The target was a winged helix-turn-helix domain-containing protein from Parabacteroides.

Target sequence: MLKVLSPKDFKLLYQLSEPLNQPVSREKLFQEIWEGKEAHDSLNNSISRLRKLLERDTTLSIDAVKGVGYILQKKTYSPHRN

Starting nanobody, numbered sequentially along the chain: EVQVVESGGGLVQPGGSLRLSCAASGFTFNEGAVLFGWYRQAPGNQHERVAIIIPKGLTIYPDSVKGRFTISRDNAKNTGYLQMNSLKSEDTAVYYCATITLIDDDDDDEYWGQGTQVTVSS

Predicted structure:
């Protein structure tokens, strides 16, 4: 059986994509995925796995936003046209 | 009871197109609960993820297929799709659809089909 994503990894991807191109706070991620627990290590590991998931799609990136949380950015406009 | 079944594979010349279908039964695609994806395996290789769509419509493709492959789903037909255009010999593989439901953190229900062969021959 081939695992696509763990349930928490999927929840994290969902939360970051719900406001695509907008920061999502660590507090919201802890509330939505870890029942409000400050699971910093688990969040970091999940972010690392999602970055590996996205690494072959160069239009997507997950970036840390200092003091806030994470942002999933998608480049939807072709750069060779401008 | 719960299953996904791929169809639409076949033999096609380079530059051609195919549309794969993934018919689901025993559950429904819905916007809040289901990750849907296509994977492929060529002989001697590991499985490669070629497309994912999440409920909000974000699609993820590796650069090797981006611009050529399009994942979609039709909730009314409970069916997912992979449109493959500009096919290359490197796209030859068995293609699988897979789903995962969004559930609590210790559940990992995955459903995989048996696969459909795509052969791009030149």
């Amino acid at each position: 059986m081939l695992k696509v994503l763990s349930p928490k990894d999927f929840k994290l991807l969902y939360q970051l994509s719900e406001p695509l191109n907008q920061p999502v706070s660590r507090e919201k991620l802890f509330q939505e995925i870890w029942e409000g627990k400050e699971a910093h290590d688990s969040l970091n590991n999940s972010i690392s796995r999602l970055r590996k998931l996205l690494e072959r799609d160069t239009t997507l990136s997950i970036d840390a936003v200092k003091g806030v949380g994470y942002i999933l950015q998608k480049k939807t406009y072709s750069p060779h046209r401008n | 009871e719960v299953q996904v079944v791929e169809s639409g594979g076949g033999l096609v010349q380079p530059g051609g197109s195919l549309r794969l279908s993934c018919a689901a039964s025993g559950f429904t695609f819905n916007e809040g609960a289901v990750l849907f994806g296509w994977y492929r395996q060529a002989p001697g290789n590991q499985h490669e993820r070629v497309a994912i769509i999440i409920p909000k419509g974000l699609t993820i493709y590796p650069d090797s297929v981006k611009g050529r492959f399009t994942i979609s789903r039709d909730n009314a037909k409970n069916t997912g799709y992979l449109q493959m255009n500009s096919l290359k010999s490197e796209d030859t593989a068995v293609y699988y659809c897979a789903t995962i439901t969004l559930i609590d953190d210790d559940d990992d229900d995955e459903y995989w089909g048996q696969g459909t062969q795509v052969t791009v021959s030149s």

All structures and binding effects described here were computed rather than measured.

The first step, Lys56His in CDR2, was predicted to leave affinity about where it was. Lysine had rested against the target's Glu18, and histidine extended the contact to Tyr14 and Ser17. The broader footprint brought no clear benefit, so the starting design remained the running best.

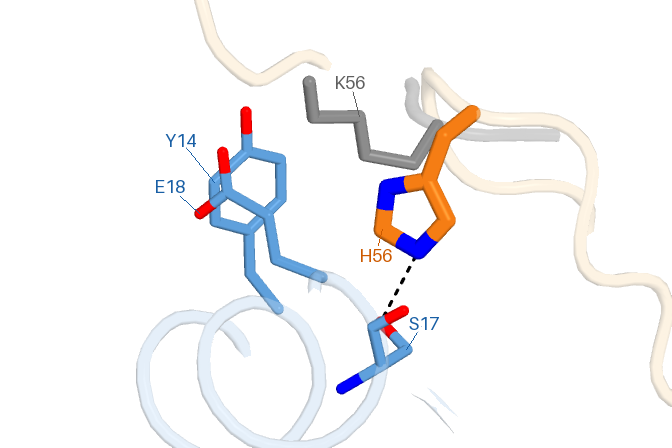
Lys56His beside target Tyr14, Ser17 and Glu18, with the old side chain in gray, the new one in orange and target residues in blue. In every panel, a dashed line is a polar contact in that particular model; some don't hold up in repeat predictions, and the text doesn't count them.

Between the running best and the Ile60His variant, the better predicted binder was the running best. This CDR2 isoleucine had nestled against the target's Leu54 and Leu60. A polar ring may have suited those leucines poorly, but the variant could not be placed reliably, leaving its contacts unknown.

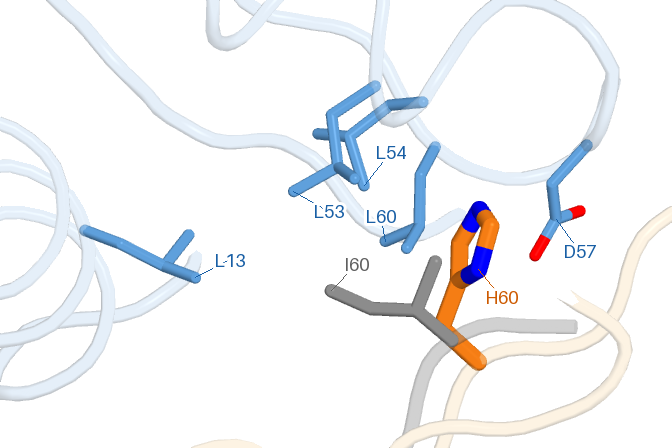
Ile60His with target Leu13, Leu53, Leu54, Asp57 and Leu60.

Modelling suggested that Ile103Trp in CDR3 did little to recognition of the target. Neither side chain made a lasting contact, so the large ring apparently had no surface to cover. The mutation was dropped.

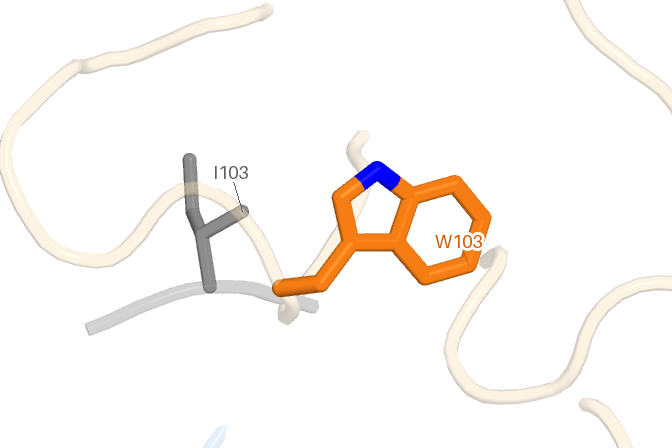
Ile103Trp, with the old binder overlaid on the new pose and no target residue near enough to draw.

The Val34Lys variant was predicted to bind more strongly and became the running best. Valine and lysine at this CDR1 position both merely grazed the target's Phe10. Elsewhere, binder Glu110 reached target Leu2, while binder Tyr39, His47 and Leu102 lost touch with target Val4, Leu2 and Lys11, respectively. These changes did not readily explain the gain.

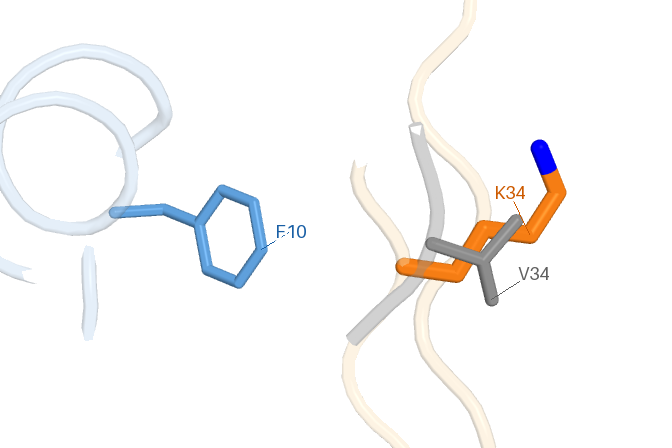
Val34Lys beside target Phe10.

With Leu35Phe in CDR1 and Glu110Phe in CDR3, affinity was expected to fall, and neither was kept. The ring at 35 retained leucine's contact with target Phe10 and added Leu13. The ring at 110 touched only target Leu2, whereas glutamate had lain against Leu2 and Lys3 and hydrogen-bonded to their backbone. Losing those bonds was a plausible cost, though either mutation could have contributed.

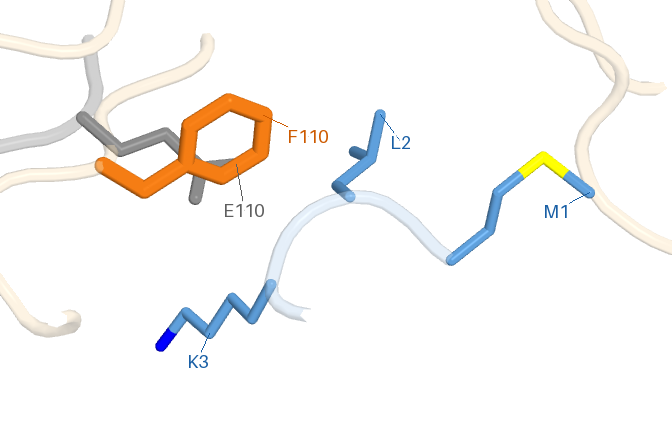
Glu110Phe with target Met1, Leu2 and Lys3.

When the running best was compared with a variant carrying Tyr61Leu and Leu102Phe, the prediction favored the variant, and both mutations were carried forward. Position 61 in CDR2 kept its backbone hydrogen bond to target Asp57. In CDR3, where Leu102 had held no steady contact, phenylalanine lay across the target's Leu5, Ser6, Pro7 and Phe10. An aromatic ring suits such a largely nonpolar patch, but neither mutation was tested alone.

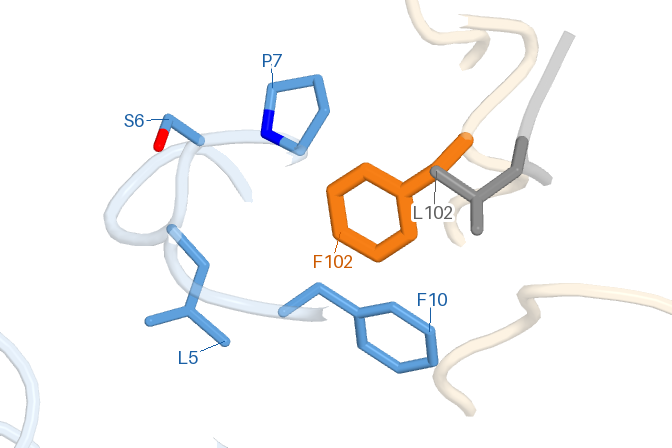
Leu102Phe with target Leu5, Ser6, Pro7 and Phe10.

The calculations indicated that Asp107Glu in CDR3 left recognition essentially unchanged, and it was set aside. Both acids only brushed the target's Pro7, so the extra methylene offered little. Binder Tyr39 and Ala98 parted from target Leu2 without evident cost.

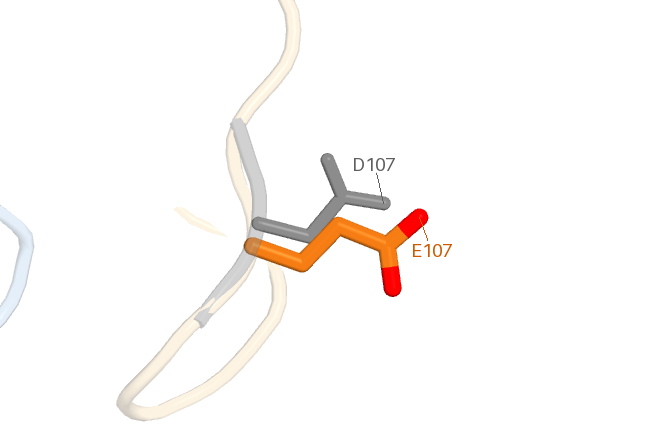
Asp107Glu, with no target residue close enough to be shown.

A variant combining Lys56His and Asp108Leu was predicted to bind about as strongly as the running best, which stood. Histidine preserved contact with target Tyr14 and Glu18 but gave up the salt bridge that lysine made to Glu18 in this design. In CDR3, Asp108 had skimmed target Lys3 and Pro7, whereas leucine settled on Pro7 and Phe10. A gain and a loss may have cancelled, or both may have been negligible.

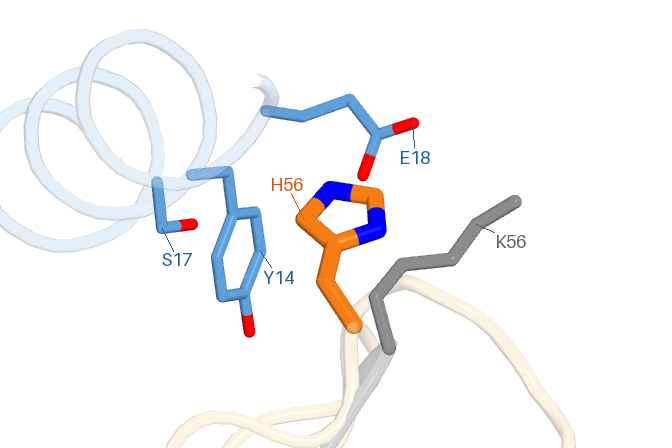
Lys56His with target Tyr14, Ser17 and Glu18.

After Asp108Arg, computed affinity stayed roughly level, and the mutation was not kept. Arginine exchanged aspartate's glancing contact with target Lys3 and Pro7 for packing against Val4, while binder Leu35 lost touch with target Phe10. Reversing the charge seemed to offer no net advantage.

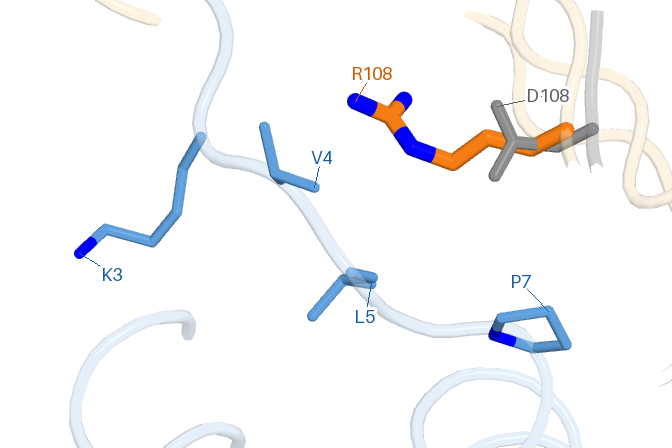
Asp108Arg with target Lys3, Val4, Leu5 and Pro7.

Of the running best and a variant bearing Ile60Arg and Asp105Ser, the running best was by far the better predicted binder. The step put a charge where isoleucine had met target Leu54 and Leu60, and removed a CDR3 acid that had formed salt bridges with target Lys8 and Lys11. Either could have been costly, and no dependable bound arrangement emerged to clarify matters.

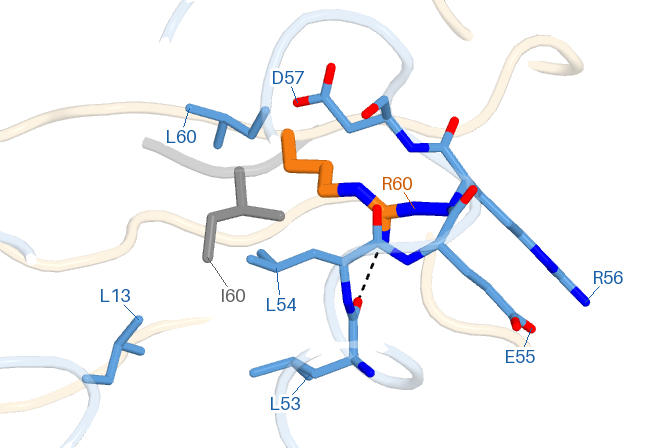
Ile60Arg with target residues including Leu53, Leu54, Asp57 and Leu60.

Modelling suggested that Glu110Leu severely hindered recognition, and it was rejected. Glutamate had lain along target Leu2 and Lys3, but leucine met Phe10 and the binder shifted. Contacts appeared with target Lys11, Leu13 and Leu20, while others with Leu2 and Thr59 disappeared. The acid may have helped to position the binder at the target's positively charged amino terminus.

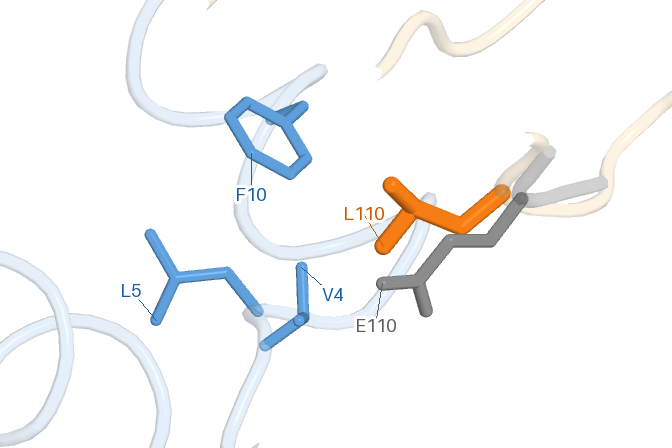
Glu110Leu with target Val4, Leu5 and Phe10, the old binder overlaid on the new pose.

The Leu35Asp variant was expected to bind less strongly and was discarded. Aspartate touched target Phe10 as leucine had, while binder Asp108 gained contact with target Pro7 and binder Ala98 left target Leu2. A carboxylate is costly to strip of water, and a nonpolar ring probably gave little in return.

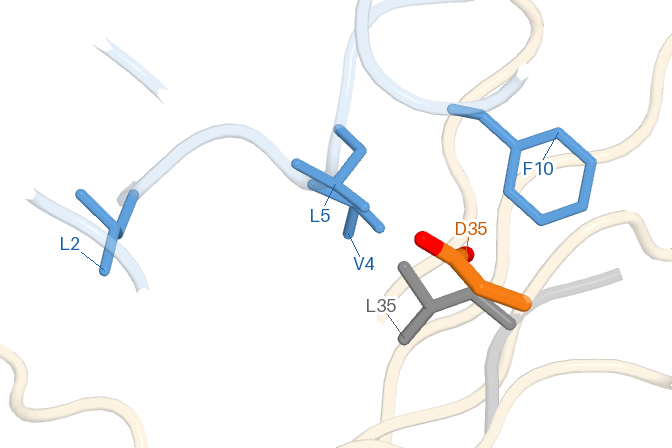
Leu35Asp with target Leu2, Val4, Leu5 and Phe10.

With Asp108Ile, predicted affinity rose, and the variant became the running best. Where aspartate had scarcely reached target Lys3 and Pro7, isoleucine pressed against Leu2, Pro7 and Phe10. Binder Lys66 also met target Tyr77, and binder Ala98 lost target Leu2. Greasiness alone seemed an incomplete explanation, since leucine, tested alongside Lys56His, had brought no gain. Isoleucine's branching and its added reach to target Leu2 may have made the difference.

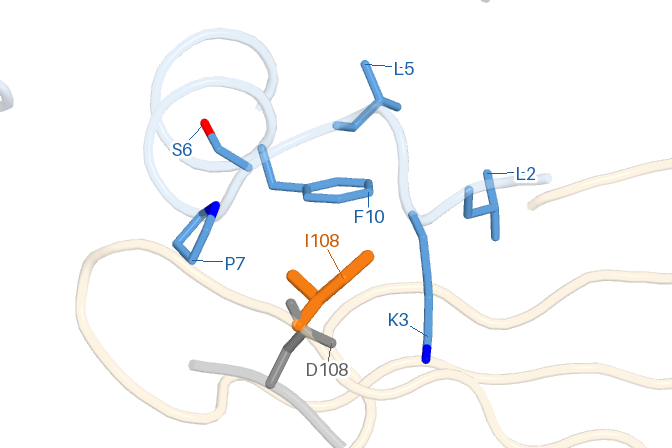
Asp108Ile with target residues including Leu2, Lys3, Pro7 and Phe10.

Set against the Glu110Trp variant, the running best was predicted to bind much better and was retained. Both side chains touched target Leu2. Binder His47 picked up target Met1, and binder Lys66 moved its packing from target Tyr77 to Asp57. These contacts hardly explained so large a loss, which may instead have reflected the missing charge or the added bulk.

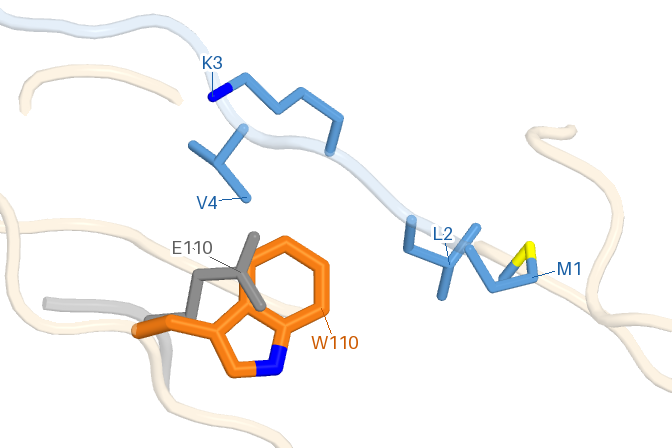
Glu110Trp with target Met1, Leu2, Lys3 and Val4.

The calculations indicated that Ile60Met greatly impaired recognition, so isoleucine stayed. Methionine met the same target residues, Leu54 and Leu60. However, binder Lys34 lost its backbone hydrogen bond to target Tyr14, binder Ile54 left that tyrosine, and binder Lys66 lost its hydrogen bond to target Thr59. Binder Ala33 and Pro55 gained contact with target Phe10. The unbranched chain may have seated the neighboring loops differently.

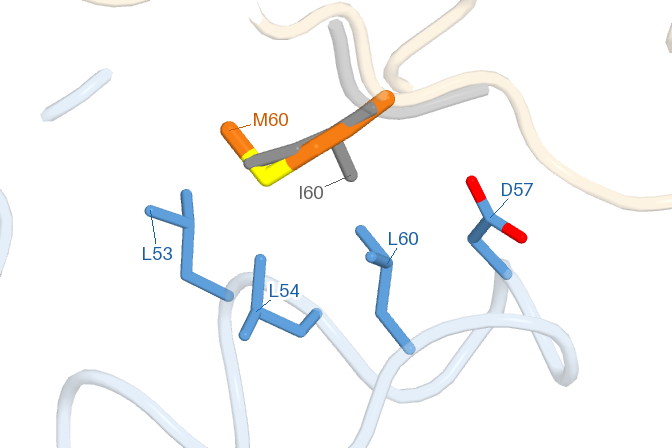
Ile60Met with target Leu53, Leu54, Asp57 and Leu60.

The variant with Asp107Leu and Glu110Ser was predicted to bind far less strongly and was not adopted. Neither new residue held a steady contact, whereas Asp107 had brushed target Pro7 and Glu110 had rested on target Leu2. Binder Lys34, Ile54 and Pro55 also let go of target Tyr14, although binder Lys56 reached it. The result resembled other replacements of Glu110, but could not be assigned to that mutation alone.

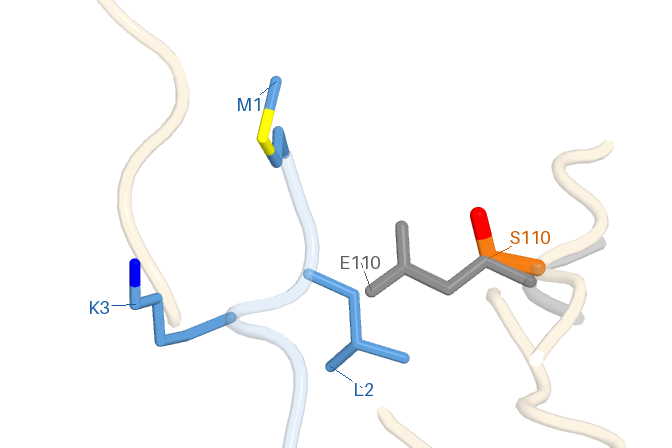
Glu110Ser with target Met1, Leu2 and Lys3.

After Ile60Leu, computed affinity dropped sharply, and the running best stood. Leucine kept the contacts with target Leu54 and Leu60 and added Leu53 and Asp57. Yet target Tyr14 again lost binder Lys34, Ile54 and Pro55 while gaining binder Lys56. Moving a single methyl branch apparently disturbed the fit well beyond the mutated site.

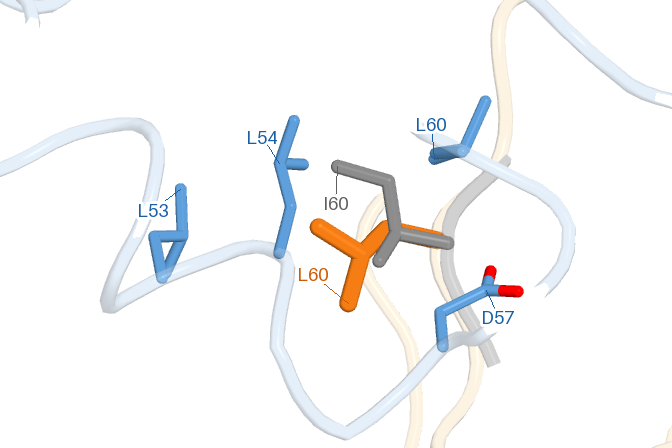
Ile60Leu with target Leu53, Leu54, Asp57 and Leu60.

The best design overall carried Val34Lys, Tyr61Leu, Leu102Phe and Asp108Ile. It was predicted to bind far better than the starting nanobody, with a confidently modelled interface.

Final sequence: EVQVVESGGGLVQPGGSLRLSCAASGFTFNEGAKLFGWYRQAPGNQHERVAIIIPKGLTILPDSVKGRFTISRDNAKNTGYLQMNSLKSEDTAVYYCATITFIDDDDIDEYWGQGTQVTVSS

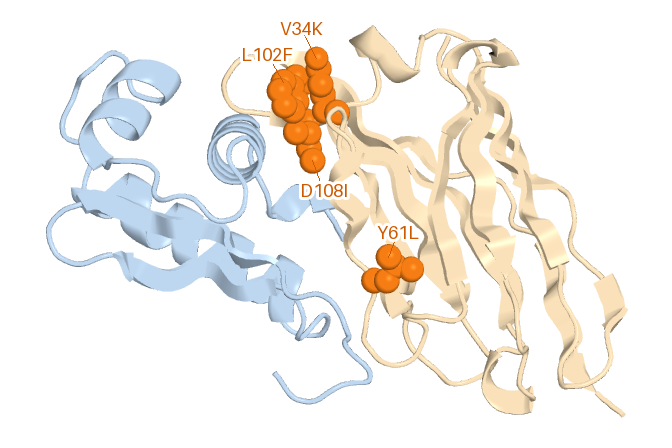
The whole final complex, with the target in pale blue, the binder in pale orange and the side chains that differ from the start as orange spheres.

The predictions favored a binder that covered two nonpolar regions of the target. The first, around Leu2, Pro7 and Phe10, was met by the binder's Leu35, Ile100, Phe102 and Ile108. Leucine was preferred to an acid at 35, isoleucine did best at 108, and phenylalanine at 102 was favored in combination with Leu61. The second region, target Leu54 and Leu60, called for isoleucine at binder position 60, where even leucine and methionine fared badly.

Around these regions, the favored binder had lysine at 34, whose backbone bonded to target Tyr14 while binder Ile54 and Pro55 packed against that residue. The binder's Leu61 backbone, Asp63 and Lys66 made polar links to the target loop from Arg56 to Thr59. Mutations at binder positions 56, 103 and 107 offered no evident gain. Above all, the predictions argued against replacing the binder's Ile60 or Glu110, since every variant that did so fell behind, even when it gained contacts.